# A nanobody against ribosomal protein L6

The target was 50S ribosomal protein L6 from Gammaproteobacteria.

Target sequence: MSRVVKAPVTLPNGVSVTLNDRQVEVKGKNGTMSLHLHELVELKQEDDAIIFSPAVDSQEAMMHTGTMRALVNNYVTGVNEGV

Starting nanobody, numbered sequentially along the chain: EVQLVESGGGLVQPGGSLRLSCAASGFTISGYAMAWFRQAPGKEREFVAESYGHYGEFYGASVVGRFTMSRDDSKNTVYLQMNSLRAEDTAVYYCAAGLGPFGGGQYDYWGQGTLVTVSS

This is the structural model for those sequences.
């Protein structure tokens, strides 16, 4: 069974995520990231990870989901370790 | 020929505001991570902010809550709105462009900089 189409983004110790409406804030010791969650992308926070998934079964939704996951993964490193 | 041209720098009092612009030519910013850096006299260059596409922005800890970055793809320009300015914000501010978040490891293009002085 496919459990995850996209791998979770692990949140290191000291990195926090806040989701308010479709505004995502990721805060760490070296910076803060602010995202606009695309309408075709869903985000769920489970324990110490965040999971991105497409809102609909379409190629456009998959593309945005992949792009947002990759972006957030890189920026989680940035807020934790610095740029 | 690729160019990034910063403008909007100047002298401002503590607590004041400035808006910097970075106009790009020779490429389209829509596919780039656009970033602001600054360098104060005698200090190493410091990351300030980055925008990647229209998904969001990333801010350094020293400026979060005070600076806001935006982009206007139709004008091929990015902006840095600087509020609640402090003396320690005094620096030459540079615009940079790279492929991917944090320039994909390096920023390909850099502007010449615009001086911001925060002083009484």
């Amino acid at each position: 069974m496919s459990r995850v189409v996209k791998a979770p983004v692990t949140l290191p110790n000291g990195v926090s995520v806040t989701l308010n409406d479709r505004q995502v804030e990721v805060k760490g010791k070296n910076g803060t990231m602010s995202l606009h969650l695309h309408e075709l992308v869903e985000l769920k926070q489970e324990d110490d990870a965040i999971i991105f998934s497409p809102a609909v079964d379409s190629q456009e939704a998959m593309m945005h989901t992949g792009t947002m996951r990759a972006l957030v993964n890189n920026y989680v490193t940035g807020v934790n370790e610095g740029v | 020929e690729v160019q990034l041209v910063e403008s909007g720098g100047g002298l401002v009092q503590p607590g004041g505001s400035l808006r910097l612009s970075c106009a790009a030519s020779g490429f389209t910013i829509s596919g780039y991570a656009m970033a602001w850096f600054r360098q104060a006299p005698g200090k190493e260059r410091e990351f300030v902010a980055e925008s990647y596409g229209h998904y969001g922005e990333f801010y350094g800890a020293s400026v979060v809550g005070r600076f806001t970055m935006s982009r206007d793809d139709s004008k091929n320009t990015v902006y840095l709105q600087m509020n609640s300015l402090r003396a320690e914000d005094t620096a030459v501010y540079y615009c940079a462009a790279g492929l991917g978040p944090f320039g994909g490891g390096q920023y390909d293009y850099w502007g010449q900089g615009t001086l911001v002085t925060v002083s009484s």

All structures and changes in binding described here were predicted by computation, and none was measured.

## CDR2 along the target's strand

Round 1 changed E to K at position 57 and F to M at position 58, both in the binder's CDR2. E57 had formed a backbone hydrogen bond with target S34, while F58 had lain against target G31, T32, M33, Y75, G78, V79 and V83. With both mutations adopted, the binder was predicted to hold the target more loosely than the incumbent, the best design so far. No reliable pose emerged, leaving the cause open.

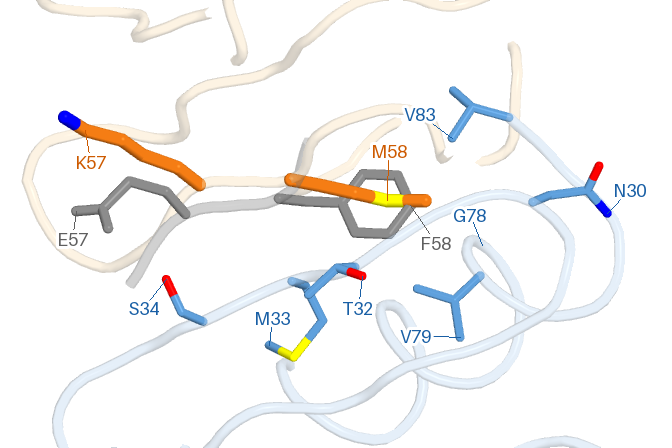
E to K at position 57 and F to M at position 58 near target M33, S34 and V79, with old side chains gray, new ones orange and the target blue. Only one of the repeated predictions is pictured each time, with dashes for its possible hydrogen bonds; some don't hold up in repeat predictions, and the text doesn't count them.

Round 2 changed Y to L at position 55 and G to D at position 56. Binder Y55 had hydrogen-bonded to target H64 and the H36 backbone and rested on T67, M68 and L71; G56 had only grazed S34 and L35. The pair was modelled as affinity-reducing. The binder could not be placed with confidence, though a charge beside the nonpolar target L35 may have been costly.

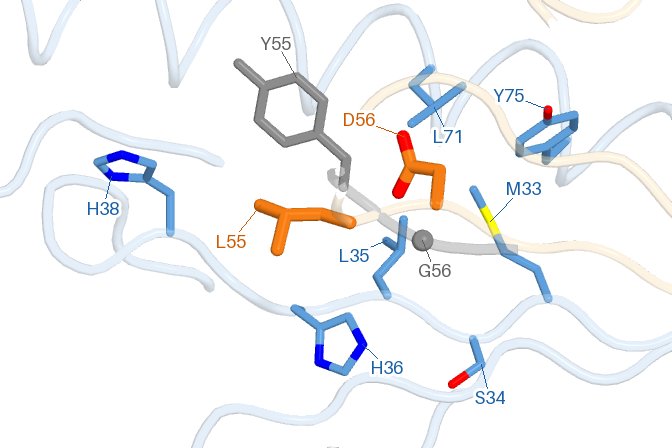
Y to L at position 55 and G to D at position 56, overlaid on the earlier pose near target L35, H36 and L71.

Round 3 combined F to M at position 58, on its broad target patch, with L to R at position 99, a CDR3 residue without steady target contact. Benchmarked against the incumbent, the variant ranked about equally for predicted binding and was not kept. M58 covered target Y75, G78 and V79, and R99 also made no lasting contact. A flexible nonpolar chain could apparently stand in for the ring.

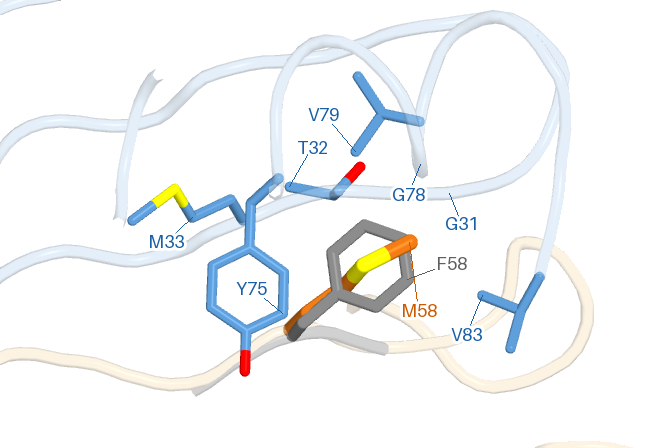
F to M at position 58 among target Y75, G78 and V79.

Round 4 changed F to L at position 58, between the target's strand and helix, and Y to H at position 59, whose backbone had paired with target T32. With these installed, the design was predicted to be an inferior binder. Its pose was uncertain. Branched leucine may have fitted the patch less well than methionine, but its effect was not isolated.

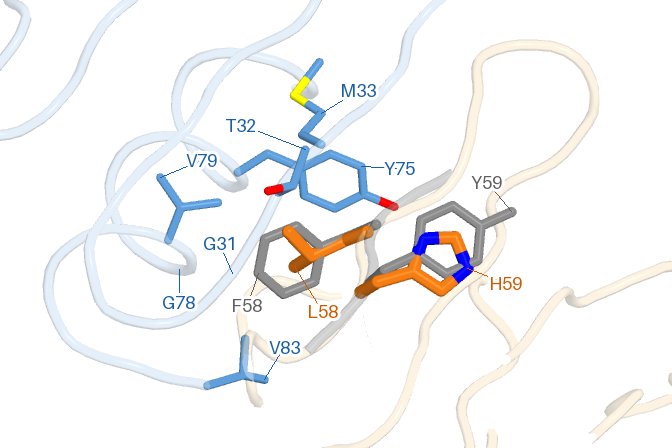
F to L at position 58 and Y to H at position 59 near target T32, M33 and Y75.

Round 5 changed Y to L at position 55 and F to N at position 58, replacing the rings that had lain on target M68 and L71 and on M33 and V79, respectively. The computed outcome was negative for binding. No dependable complex was obtained; asparagine's polar amide was plausibly a poor match for so nonpolar a surface.

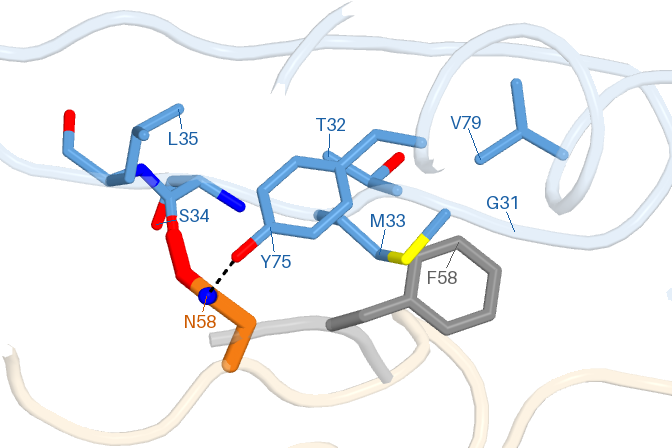
F to N at position 58 near target M33, Y75 and V79.

## Where the strand meets the helix

Round 6 changed G to R at position 56, which had brushed target S34 and L35, and F to W at position 102, which had extended from CDR3 onto target Y75, G78 and V83. When these were made, the binder was expected to bind worse. Both added bulk, so crowding was possible, but there was no trustworthy pose to confirm it.

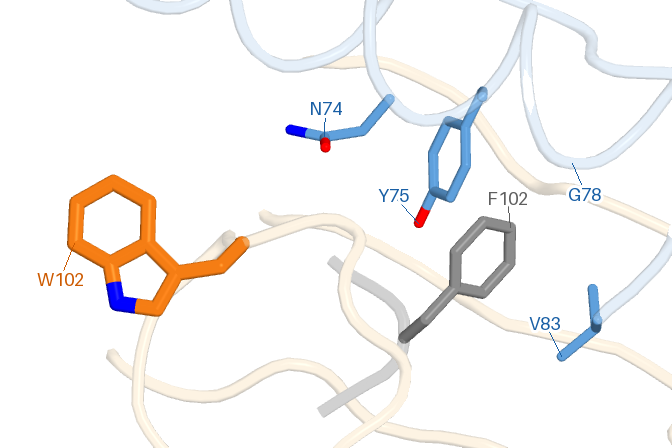
F to W at position 102, overlaid on the earlier pose near target Y75, G78 and V83.

Round 7 changed G to A at position 56 and E to K at position 57, the neighbours that had skimmed target L35 and bonded to the S34 backbone. Once these were adopted, the binder was predicted to bind more tightly, and it became the incumbent. A56 nestled against target L35 and Y75, and K57 preserved the backbone bond, although binder Y55 lost touch with target H64 and T67. The methyl group probably filled a small nonpolar gap, but the charge reversal could also have contributed.

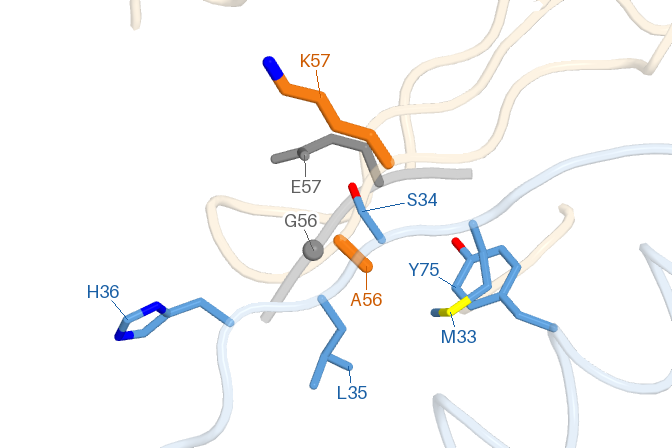
G to A at position 56 and E to K at position 57 beside target S34, L35 and Y75.

Round 8 changed E to D at position 50 and Y to F at position 55, both in CDR2. E50 had hydrogen-bonded to target Y75, and Y55 had met H36, M68 and L71. The model treated this as an affinity-reducing change. F55 retained the tyrosine's contacts, whereas D50 scarcely reached Y75 and binder P101 slipped off target N74. The shorter acid, unable to span the hydrogen bond, was the likelier cause.

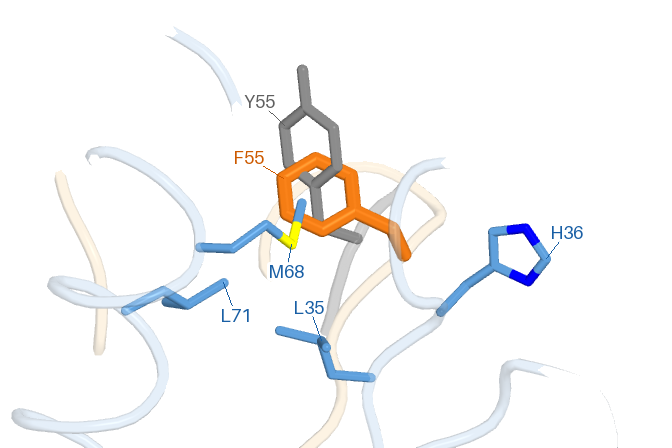
Y to F at position 55 beside target H36, M68 and L71.

Round 9 changed F to A at position 58, then touching target G31, M33, Y75, G78 and V79, and P to I at position 101, a CDR3 residue seated on L71, N74 and Y75. The variant ranked below the incumbent for predicted binding. A58 reached only target M33 and Y75, and I101 merely grazed N74. Thinner packing at both sites probably explained the loss.

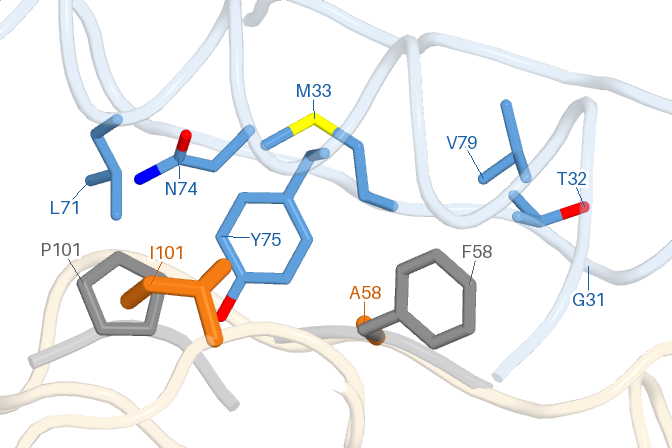
F to A at position 58 and P to I at position 101 near target M33, L71, N74 and Y75.

Round 10 changed Y to H at position 55, over target M68 and L71, and F to L at position 58, over M33 and V79. With both installed, the design was modelled as a far inferior binder. It found no convincing pose. The smaller, more polar histidine may have covered the helix poorly, though leucine could have shared the blame.

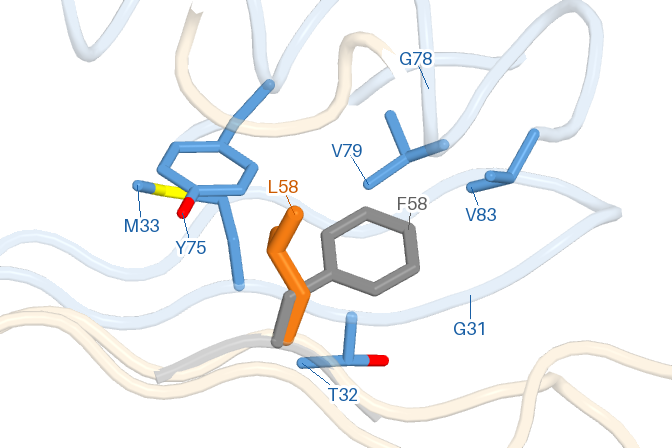
F to L at position 58, overlaid on the earlier pose near target M33, Y75 and V79.

Round 11 changed Y to I at position 52 and Y to W at position 55. Both CDR2 tyrosines had leaned on target L71, with Y55 also contacting M68 and H36. The computed outcome was strongly negative for binding, and the pose was unresolved. Since both replacements were hydrophobic, shape may have mattered more here than nonpolar character alone.

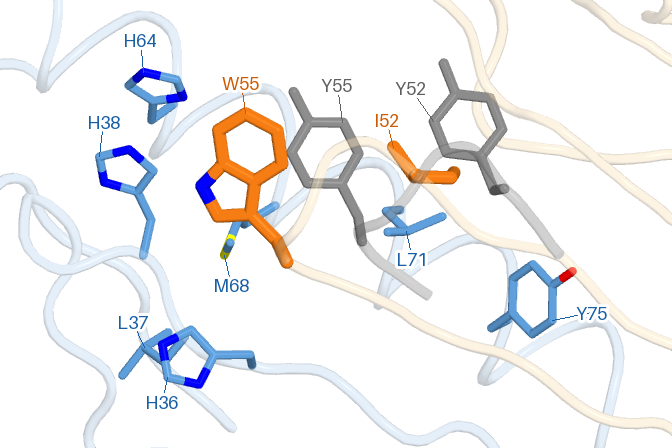
Y to I at position 52 and Y to W at position 55 near target H36, M68 and L71.

## The helix face around N74 and Y75

Round 12 revisited F to M at position 58 and L to R at position 99, now alongside A56 and K57. F58 had spanned target G31, M33, Y75, G78 and V79, while L99 had no persistent contact. When the pair was made, the binder was expected to bind better, and both mutations were carried forward. M58 kept that patch except for G31, and R99 still had no steady partner. The contacts did not explain the gain, but the contrast with round 3 suggested that the neighbouring residues mattered.

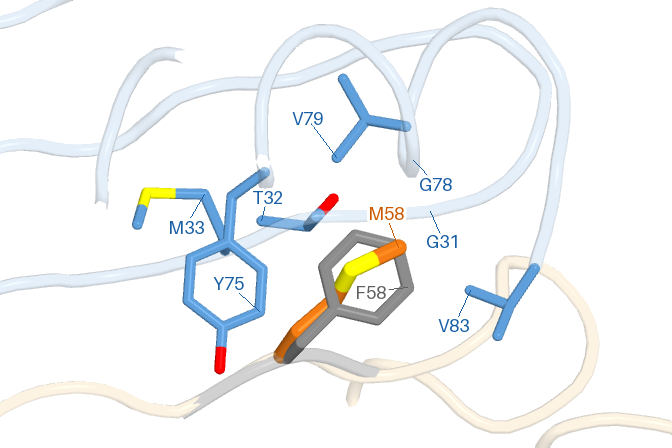
F to M at position 58 among target M33, Y75, G78 and V79.

Round 13 changed F to E at position 102 and G to L at position 104, both in CDR3. F102 had covered target Y75, G78 and V83, and G104 had made no steady contact. Once these were adopted, the binder was predicted to bind more tightly, and it replaced the incumbent. E102 only brushed target A70 and N74, but L104 settled onto N74 and Y75. Binder P101 left Y75 and gained a hydrogen bond from its backbone to N74. The loop appeared to have reseated itself, with leucine taking over some of the ring's packing.

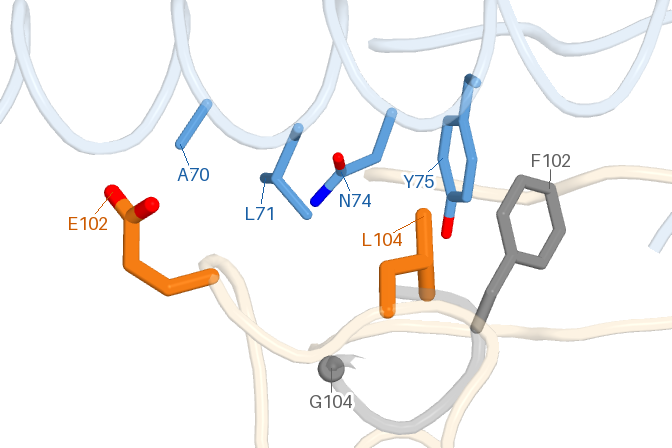
F to E at position 102 and G to L at position 104 near target A70, N74 and Y75, with the old binder overlaid on the new pose.

Round 14 changed Y to L at position 59, the backbone partner of target T32, and L to E at position 104, which had rested on N74 and Y75. This was computed to be affinity-reducing. L59 maintained the backbone bond, while E104 had no stable contact. Losing the nonpolar cover on target Y75 was a likely cost, although the tyrosine at 59 may also have mattered.

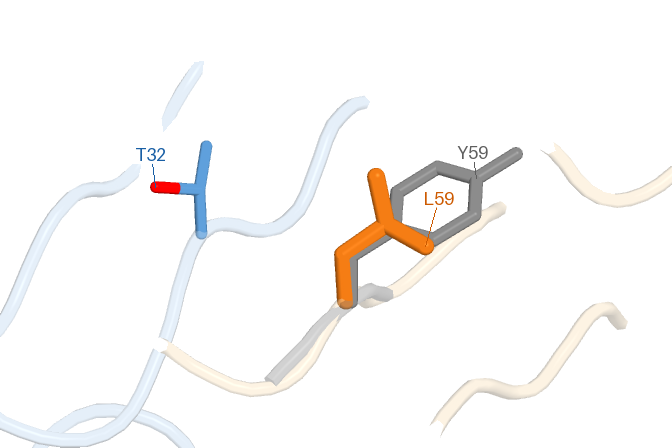
Y to L at position 59 beside target T32.

Round 15 changed E to R at position 50, the hydrogen-bond partner of target Y75, and Y to W at position 52, which had lain on L71. Against the incumbent, the variant ranked far lower for predicted binding. No credible pose was found. Arginine could not accept a hydrogen bond as glutamate could, and both larger residues may have crowded the helix.

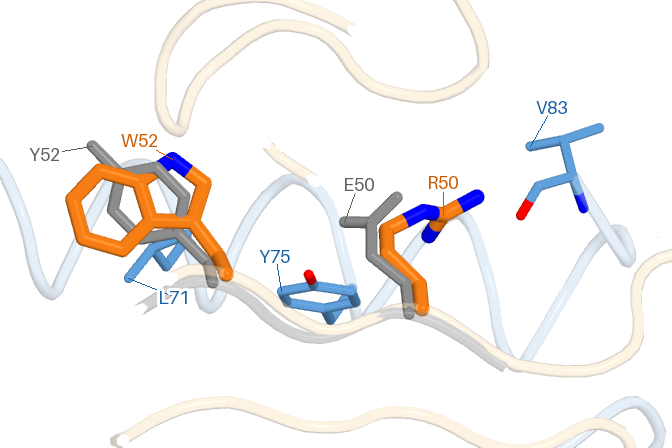
E to R at position 50 and Y to W at position 52 near target L71 and Y75.

## Between the backbone pairs and the helix

Round 16 changed E to Y at position 50, bonded to target Y75, and K to D at position 57, paired with the S34 backbone. With these installed, the design was predicted to be a much poorer binder, and its placement was doubtful. A bulky ring may have disrupted the bond to Y75, and aspartate generally suits strand pairing poorly.

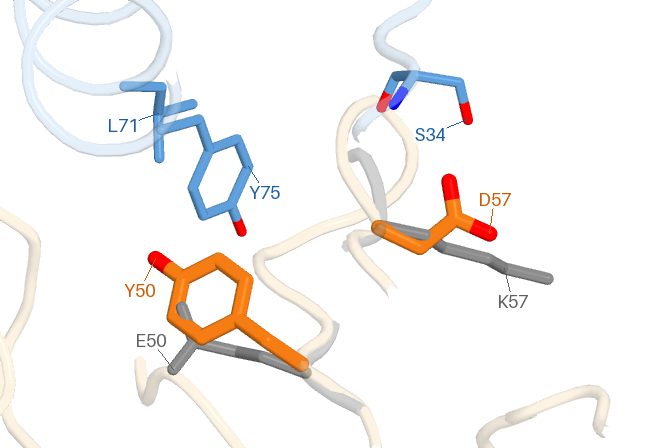
E to Y at position 50 and K to D at position 57, overlaid on the earlier pose near target S34 and Y75.

Round 17 changed A to G at position 56, against target L35, and Y to K at position 59, opposite T32. The computed outcome was sharply negative for binding. K59 kept the backbone bond, but G56 made only glancing contact with target S34, L35, L71 and Y75. This fitted the idea that the methyl group filled a gap, without excluding a role for the lost tyrosine.

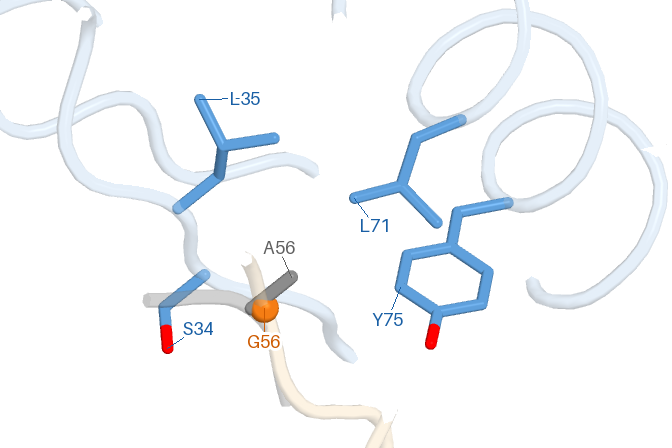
A to G at position 56 near target S34, L35, L71 and Y75.

Round 18 changed P to Y at position 101 and L to P at position 104. P101 had sat on target T67, A70 and L71 and hydrogen-bonded to N74, while L104 had covered N74 and Y75. When these were made, the binder was expected to bind worse. Y101 retained only A70 and L71, and P104 hardly met N74. Moving the rigid proline probably reshaped the loop and loosened its fit.

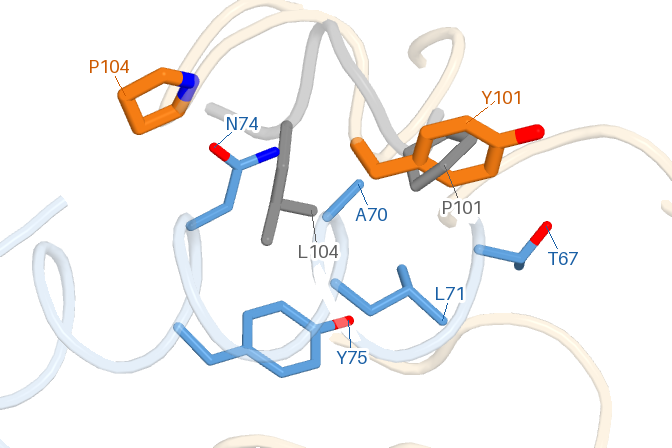
P to Y at position 101 and L to P at position 104 near target A70, L71, N74 and Y75.

## What the target asks of a binder

The best design came from round 13 and carried A56, K57, M58, R99, E102 and L104. It ranked far above the start for predicted binding, with a moderately confident interface.

Final sequence: EVQLVESGGGLVQPGGSLRLSCAASGFTISGYAMAWFRQAPGKEREFVAESYGHYAKMYGASVVGRFTMSRDDSKNTVYLQMNSLRAEDTAVYYCAAGRGPEGLGQYDYWGQGTLVTVSS

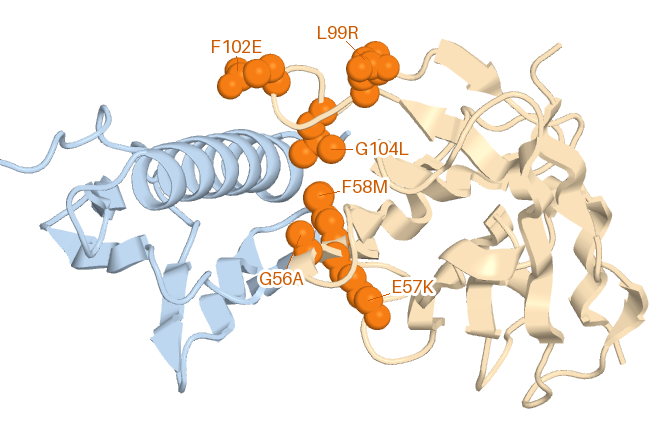
The final complex, with the target pale blue, the binder pale orange and side chains that differ from the start shown as orange spheres.

The predictions favored a binder that paired with the target's strand and covered the adjacent helix. The backbones of binder Y55, K57, Y59 and framework A61 bonded to target H36, S34, T32 and N30, respectively. Among the binder's side chains, the preferred set was tyrosines at 52 and 55 over target L71, a small alanine at 56 against L35, methionine at 58 across M33, Y75, G78 and V79, and a glutamate at 50 long enough to reach Y75. In CDR3, proline at 101 and leucine at 104 fitted around target N74, while framework F47 covered V83.

The predictions disfavored designs with charged residues at binder positions 56 or 104, leucine, alanine or asparagine at 58, or replacements for E50, Y52, Y55, Y59 or P101. Because every round changed two residues, these preferences remained inferences, and the separate value of K57, R99 and E102 was unknown.